# Substitutions in a minibinder against an Actinoallomurus phospholipid scramblase family protein

The target was a phospholipid scramblase family protein from Actinoallomurus.

Target sequence: MDVLFDSPVVRLRQPGKILPTQASYEILDDKRNRLAFATETDRRTRLQMLKATLPTAPPPGARILTVTGTDDQAILLLTRHPNGRLAEVHRPDGGPVGRIRATGTTRHYKLTDDQEQVVATAVGELSLKHFQVTAASGARIAHVSKTWAGPVKEWLTPSDHYKIEFNRDISEPARTLTVMLAIMLDLSLFGPM

Starting binder sequence: MSKEERDRAGLLYEMARKFLIYQAGTGLSVEALLARAREKYAPELESEEDWERYKAFLRALRQ

Folding the sequences together gives this model.
Amino acid sequence: MDVLFDSPVVRLRQPGKILPTQASYEILDDKRNRLAFATETDRRTRLQMLKATLPTAPPPGARILTVTGTDDQAILLLTRHPNGRLAEVHRPDGGPVGRIRATGTTRHYKLTDDQEQVVATAVGELSLKHFQVTAASGARIAHVSKTWAGPVKEWLTPSDHYKIEFNRDISEPARTLTVMLAIMLDLSLFGPM
Amino acid sequence: MSKEERDRAGLLYEMARKFLIYQAGTGLSVEALLARAREKYAPELESEEDWERYKAFLRALRQ
Repeated sequence: MDVLFDSPVVRLRQPGKILPTQASYEILDDKRNRLAFATETDRRTRLQMLKATLPTAPPPGARILTVTGTDDQAILLLTRHPNGRLAEVHRPDGGPVGRIRATGTTRHYKLTDDQEQVVATAVGELSLKHFQVTAASGARIAHVSKTWAGPVKEWLTPSDHYKIEFNRDISEPARTLTVMLAIMLDLSLFGPM
Repeated sequence: MSKEERDRAGLLYEMARKFLIYQAGTGLSVEALLARAREKYAPELESEEDWERYKAFLRALRQ
């Protein structure tokens, strides 16, 4: 798998206009240039994916986001299960990349590859503002943080939804799954149903 | 108010604000909106205090 999201810092930002029925996210590099765009798959394309593309049909109510690169080509499919405890990541052709699963509380996650091998875990603070991502080896590989208004005065000034700081270059799929984790976290707390 | 309390209040407010944006046009009563929000956020709202504060934010924003 080629390296996706190749930047020491990746930022996740909702576009300036919030759509009432559809989740959308800009995925930006450390200089805020767009690396990709994630948006909820339209109804017709979603039905095609359920019938022909995804190897296992997700449960009713699952949300599917298409991640598109800078050339408008799909590069990933993110399927979030309706209970918010499992997300699956596929290539556009349906080939599996990995899974993100909440373990126990909503502050602990396992990131697994297409062979169900754990490649990373993420543990969040009680505020849900910071998650530390650790490789299966125990090495720290990323920090995921949510930025939002602090004191009352700052509550009126939105900023990046999430910032992902990679400790050093990591192999796939851990890098890709960490970026998808940030989308999964935002959908669970601040996204459409 | 401590930094943790401000951070927690900010989280609850933003959750309520975003929830209402996505429920715009449904025509649901405040009580129906609260029921949906409780179902969606039950794992994240661990204490009765958090739930009561969330409800206060949602009601204030709904006006």

All structures, and all judgments of whether binding rose, fell or held steady, were computed rather than measured.

## Round 1

With Arg6Lys and Leu11Gln in helix 1 and Glu46Lys in a loop, the binder was predicted to bind much as before. Neither version could be placed reliably on the target, so no contacts could be compared. The starting design remained the incumbent, the best design so far.

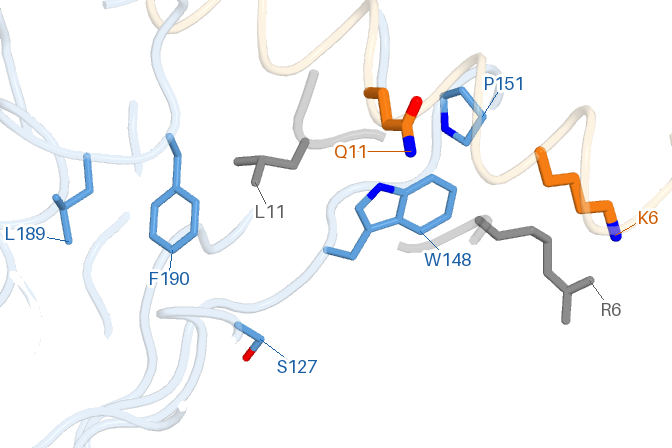
Leu11Gln and Arg6Lys, with old side chains in gray, new ones in orange, and target residues including Ser127, Trp148 and Phe190 in blue. The close-ups each come from a single predicted structure, whose polar contacts are dashed; only those that persist from model to model count as bonds in the text.

## Round 2

For Lys40Arg in helix 2, predicted affinity showed no real departure from the incumbent. The binding orientation stayed uncertain with either basic side chain, and the substitution was not kept.

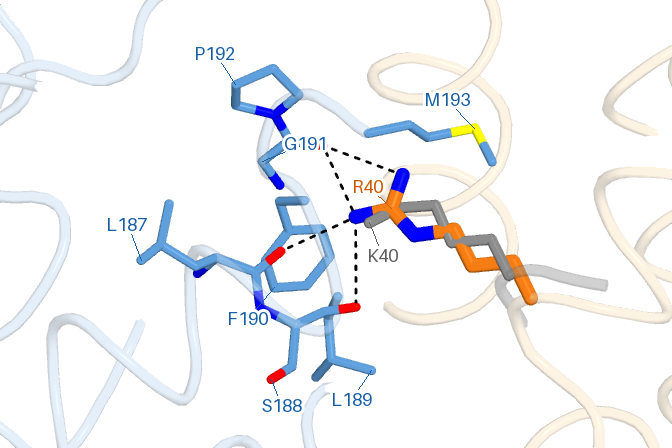
Lys40Arg with target residues Leu187 through Met193.

## Round 3

Swapping Asp7Ser, Glu14Pro and Gln23Glu into helix 1 gave a weaker predicted binder, which was discarded. There were no dependable contacts to explain this. Proline lacks the amide hydrogen needed for helical hydrogen bonding and may have distorted the helix, but its effect was not isolated.

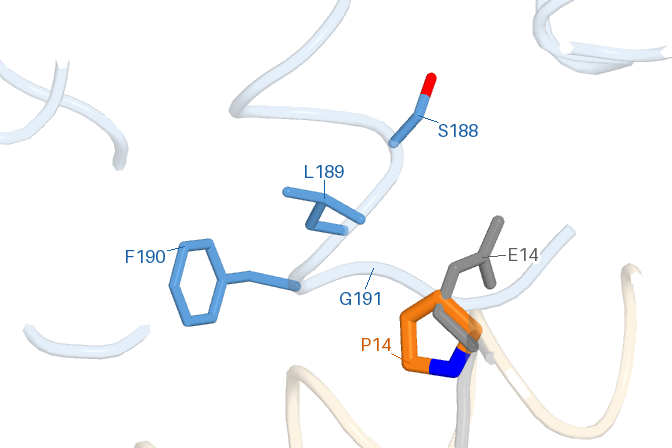
Glu14Pro, with the old binder superimposed on the new pose, and target residues Ser188 through Gly191.

## Round 4

Between Glu44Phe in helix 2 and the incumbent, the predicted advantage went to the variant. The binder now adopted a defined position, with Phe44 resting against target Thr106, Ser188 and Leu189. An aromatic ring probably suited this uncharged patch better than a carboxylate, which is costly to remove from water. The variant became the incumbent.

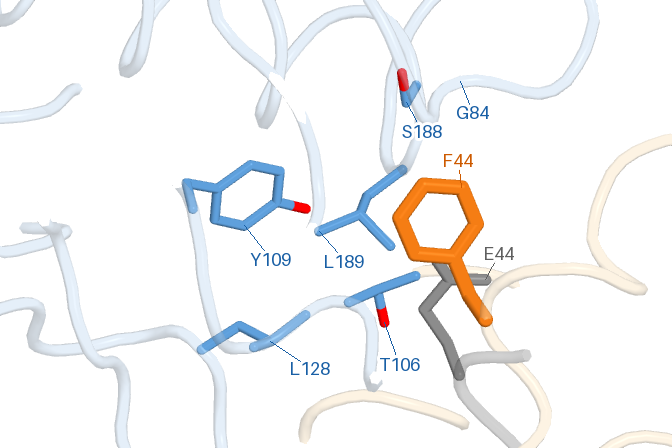
Glu44Phe with target Thr106, Tyr109, Leu128, Ser188 and Leu189.

## Round 5

Lys40Arg, now alongside Phe44, improved modelled target engagement and was retained. Lys40 had simply lain against target Met193. Arg40 kept that contact and added hydrogen bonds to the backbone of target Leu187, Ser188 and Gly191, where a helix ends. A guanidinium group is well suited to the carbonyls exposed at such a site. The tie in round 2 suggested that this benefit required an already positioned binder.

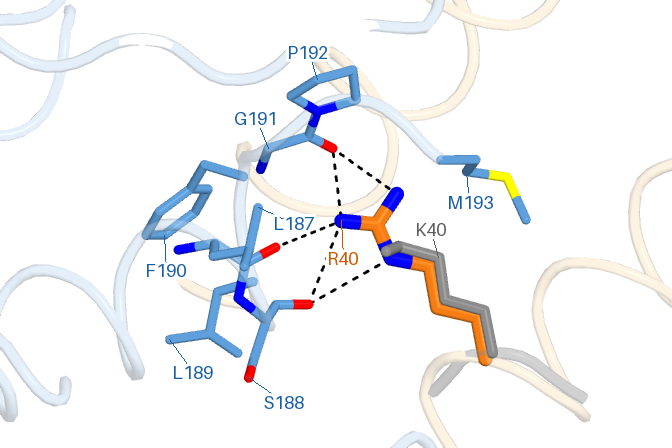
Lys40Arg with target Leu187, Ser188, Gly191 and Met193.

## Round 6

With Glu14Pro and Arg40Trp, the binder was expected to bind far less avidly, and both were rejected. Glu14 had touched target Trp148 and Arg40 had bonded to the target backbone, whereas the variant had no reliable placement. A distorted helix 1, a bulky indole at position 40, or both could have been responsible.

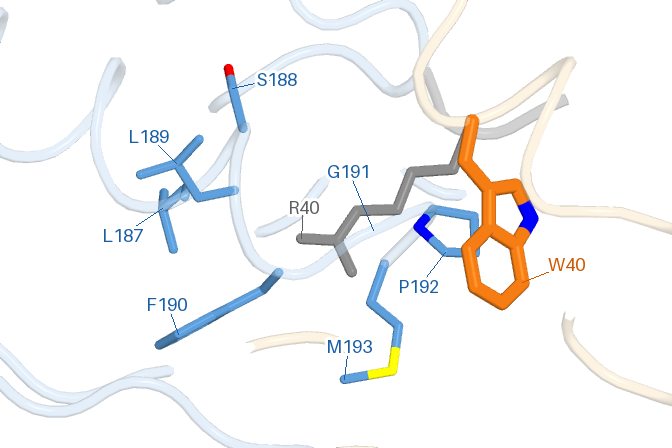
Arg40Trp with target residues Leu187 through Met193.

## Round 7

For Tyr22Lys in helix 1, predicted affinity declined from that of the incumbent. Tyr22 had covered target Ile18, Pro20, Gly191 and Pro192. Lysine hydrogen-bonded to the backbone of target Phe190 but gave up Ile18 and Pro20, while binder Lys18 came near the similarly charged target Lys146. The broad ring probably fitted these nonpolar loop residues better, and Tyr22 stayed.

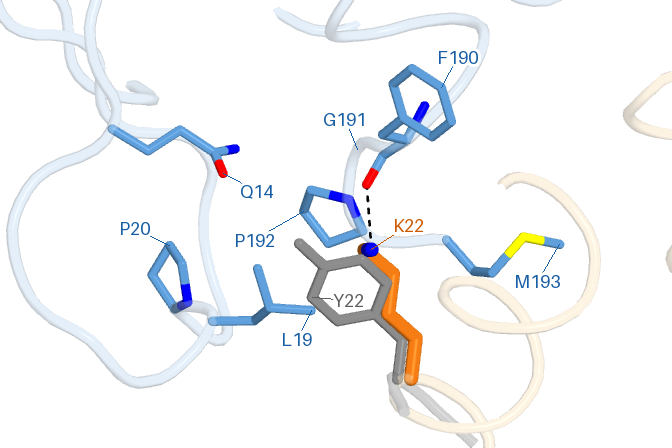
Tyr22Lys with target Pro20, Phe190, Gly191 and Pro192.

## Round 8

Introducing Glu4Leu and Arg40His left predicted binding about level with the incumbent, and neither was adopted. Both residues tried at position 4, in helix 1, contacted target Leu126. His40 still touched target Met193 but lacked arginine's backbone hydrogen bonds, and binder Leu11, Glu14 and Tyr41 also lost interactions. The contacts did not explain the tie: either Leu4 compensated or those interactions were dispensable.

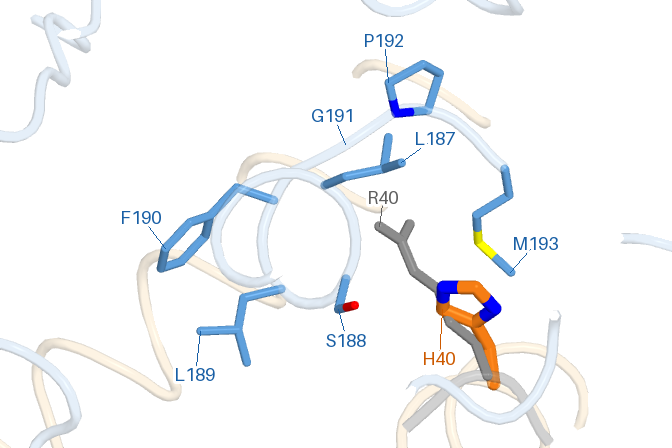
Arg40His with target Leu187, Ser188, Gly191 and Met193.

## Round 9

Between Leu11Phe in helix 1 and the incumbent, computed binding favored the incumbent by a wide margin. Leu11 had nestled among target Ser127, Leu128, Trp148 and Phe190, but with phenylalanine the binder lost its defined orientation. The rigid ring was probably too large for this space, and leucine was kept.

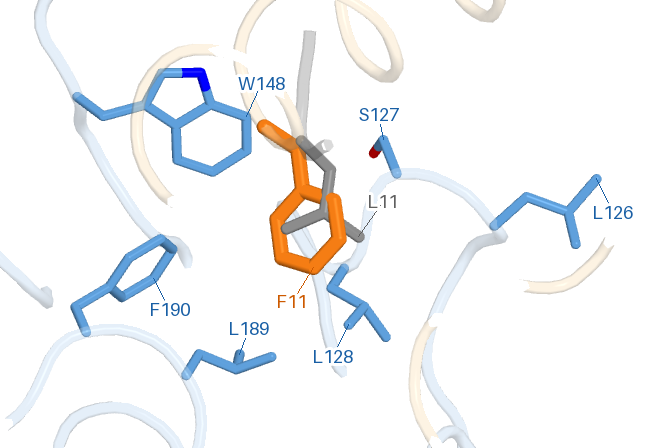
Leu11Phe with target Ser127, Leu128, Trp148 and Phe190.

## Round 10

Together, Lys18Val, Thr26Arg and Phe57Ala improved predicted target engagement, and all were carried forward. In helix 1, Val18 contacted target Phe190 as lysine had, perhaps offering the ring a better nonpolar partner. Loop position 26 and helix 3 position 57 made no persistent target contact before or after. Elsewhere, binder Arg8 approached the like-charged target Arg107, and binder Leu11 lost contact with Phe190. The contacts gave no clear account of the gain, and no single substitution could be credited.

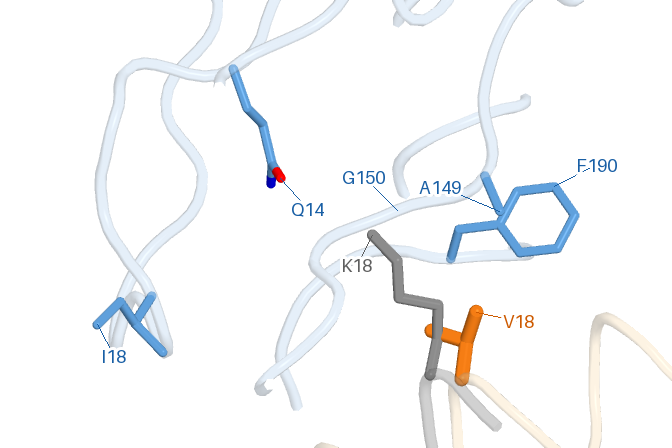
Lys18Val with target Gln14, Ile18 and Phe190.

## Round 11

With Asp7Glu and Pro43Asp, the binder was predicted to bind more avidly and became the incumbent. In helix 2, Pro43 had only grazed target Asn83 and Thr106. Asp43 settled against target Asn83 and Arg85 and formed a backbone hydrogen bond to Thr106. In helix 1, position 7 traded contact with target Ser127 for proximity to the like-charged Glu125. Replacing proline therefore seemed the likelier source of the gain, although the substitutions were not tested separately.

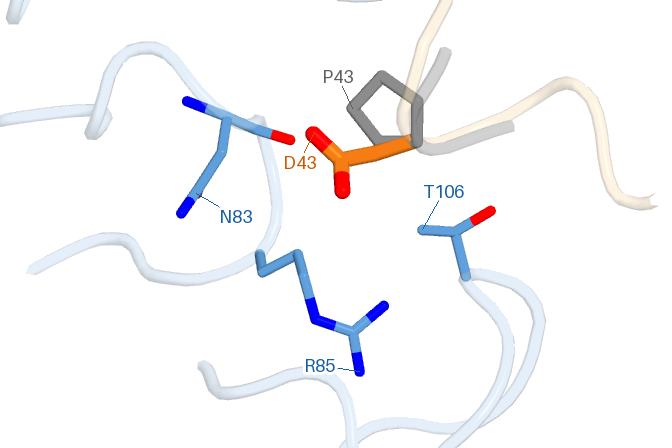
Pro43Asp with target Asn83, Arg85 and Thr106.

## Round 12

For Leu11Asn, computed affinity fell far below that of the incumbent, which was retained. Leu11 had rested on target Ser127 and Leu128, whereas Asn11 hydrogen-bonded to the Ser127 backbone and touched target Lys129. Binder Asp43 also lost contact with target Arg85. The new polar bond apparently could not replace hydrophobic packing against Leu128.

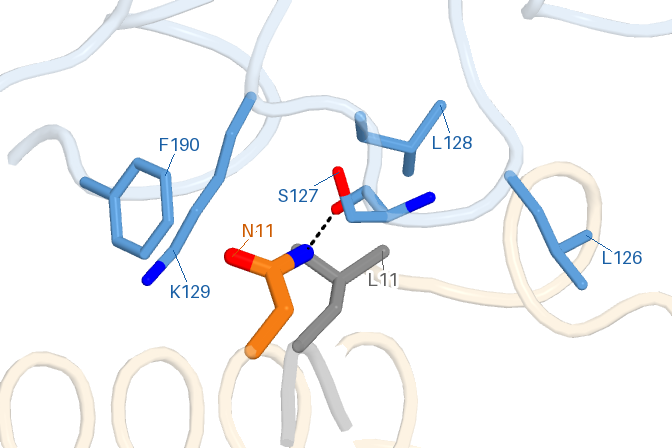
Leu11Asn with target Ser127, Leu128 and Lys129.

## Round 13

Swapping in Val18Ala and Arg40Met produced a far weaker predicted binder, which was dropped. Ala18 still reached target Phe190 and Met40 still reached target Met193, but the backbone hydrogen bonds from position 40 disappeared. New interactions by binder Leu11 and Arg17 did not rescue the design. Since round 8 had tolerated losing the same bonds, alanine's smaller surface may also have mattered.

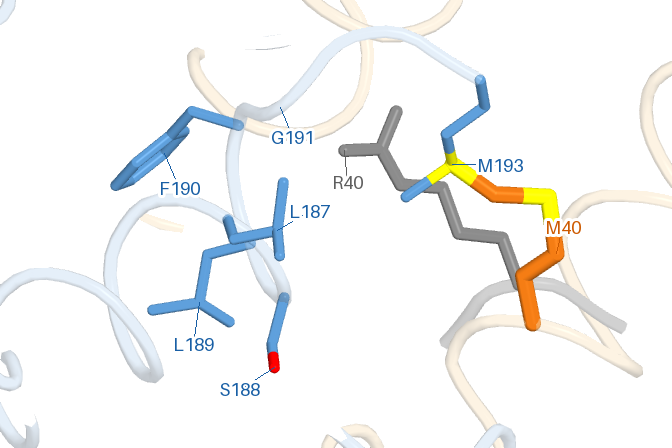
Arg40Met with target Leu187, Ser188, Gly191 and Met193.

## Round 14

Between Leu11Val and the incumbent, the modelled advantage lay with the incumbent, so leucine stayed. Valine held on to target Leu128 but exchanged Ser127 for Lys129. Binder Glu4 gained a hydrogen bond to the backbone of target Leu126 while nearing the like-charged Glu125. Valine's hydrophobicity may have made the loss milder than with asparagine, though its shorter, β-branched shape seemed a poorer fit than leucine's.

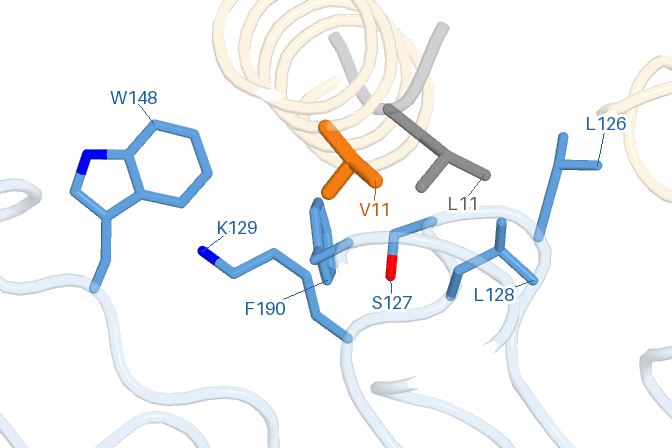
Leu11Val with target Ser127, Leu128 and Lys129.

## Round 15

Phe44Trp left predicted target engagement comparable to the incumbent's and was not adopted. The indole preserved the contacts with target Thr106, Ser188 and Leu189 and extended to Leu128. The site appeared to have room for a larger ring without rewarding it.

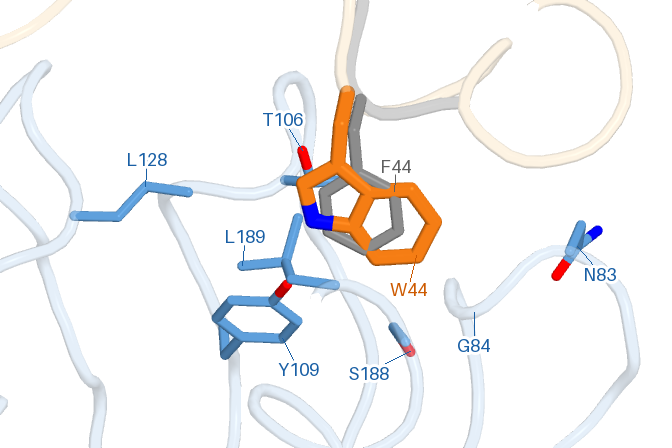
Phe44Trp with target Thr106, Leu128, Ser188 and Leu189.

## Round 16

With Glu14Lys, Asp43Glu and Phe44Met, the binder was expected to bind much less avidly, and none was kept. Lys14 remained on target Trp148, adding contact with Phe190 and a salt bridge to Asp160. Glu43 formed a salt bridge with target Arg85 but lost the Asn83 contact and the Thr106 hydrogen bond, while Met44 lost target Ser188. The losses along helix 2 may have outweighed the new charge pairs, but individual effects were unresolved.

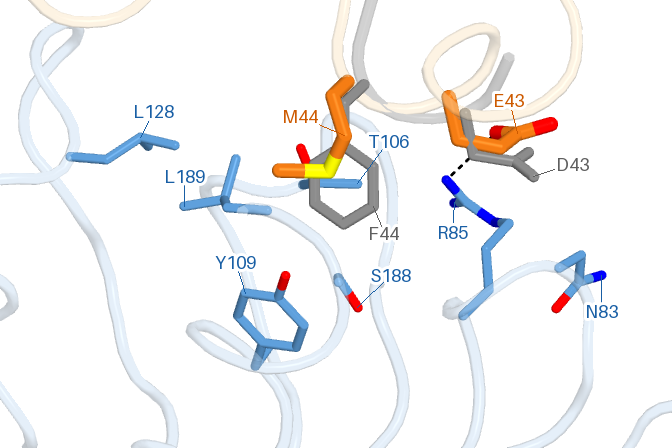
Phe44Met and Asp43Glu with target Asn83, Arg85, Thr106 and Ser188.

## Round 17

For Asp43Thr, predicted affinity scarcely departed from the incumbent's, and Asp43 remained. Threonine still lay against target Asn83 and Arg85, with a hydrogen bond to the Asn83 backbone replacing the one to Thr106. Binder Ile21 also gained contact with target Trp155. A negative charge at position 43 thus seemed unnecessary, despite the nearby Arg85.

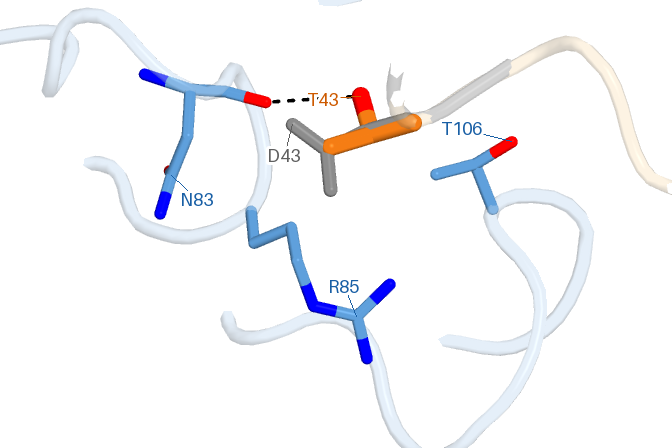
Asp43Thr with target Asn83, Arg85 and Thr106.

## Round 18

Introducing Leu11Gln alone gave a much weaker predicted binder, which was rejected. Glutamine left target Ser127 and Leu128 for Lys129 and Lys146, again suggesting that a polar amide could not stand in for leucine. The same substitution had been part of the tie in round 1, probably because there was then no settled interface to damage.

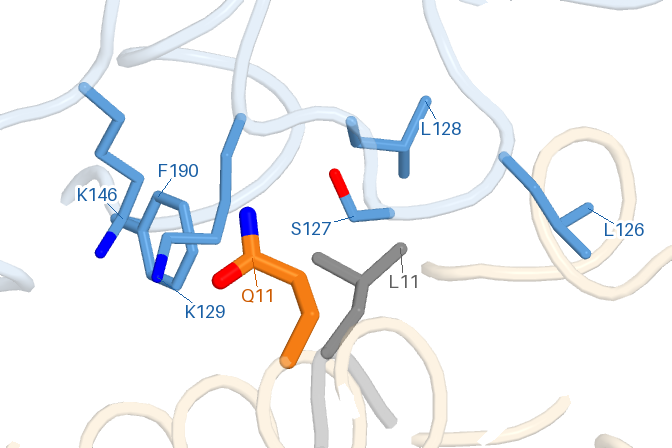
Leu11Gln with target Ser127, Leu128, Lys129 and Lys146.

## Final design and target preferences

The best design was the incumbent from round 11: MSKEERERAGLLYEMARVFLIYQAGRGLSVEALLARARERYADFLESEEDWERYKAALRALRQ

It carried Asp7Glu, Lys18Val, Thr26Arg, Lys40Arg, Pro43Asp, Glu44Phe and Phe57Ala. Its interface was modelled with confidence, and its predicted binding was far better than that of the starting design.

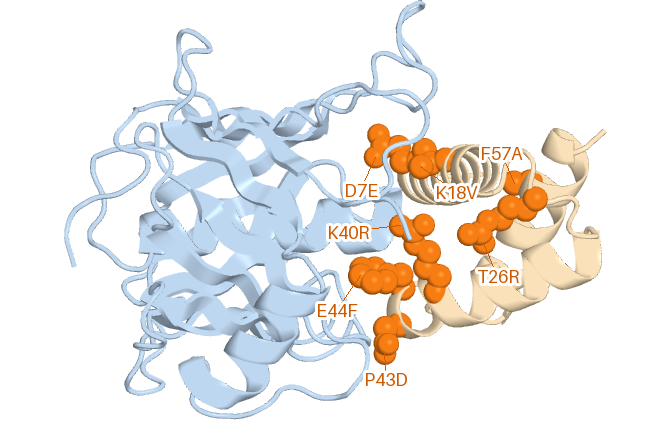
The final complex, with the target in pale blue, the binder in pale orange, and side chains differing from the start as orange spheres.

On binder helix 2, the predictions favored an aromatic residue at position 44, either phenylalanine or tryptophan, against target Thr106, Ser188 and Leu189. At position 40 they favored arginine, which bonded to the backbone at the end of a target helix, although histidine was tolerated alongside Glu4Leu. Position 43 accepted a small polar residue, aspartate or threonine, beside target Asn83 and Arg85.

On helix 1, the predictions favored leucine at position 11, against target Ser127 and Leu128, over the larger, smaller and polar alternatives tried. They also preferred tyrosine to lysine at position 22, against target Pro20 and Pro192. Valine at position 18, beside target Phe190, was supported only by combined substitutions.

The predictions argued against trading close nonpolar packing for added hydrogen bonds or salt bridges. Less certainly, because these were never tested alone, they also disfavored proline at position 14 and the pairing of Ala18 with Met40.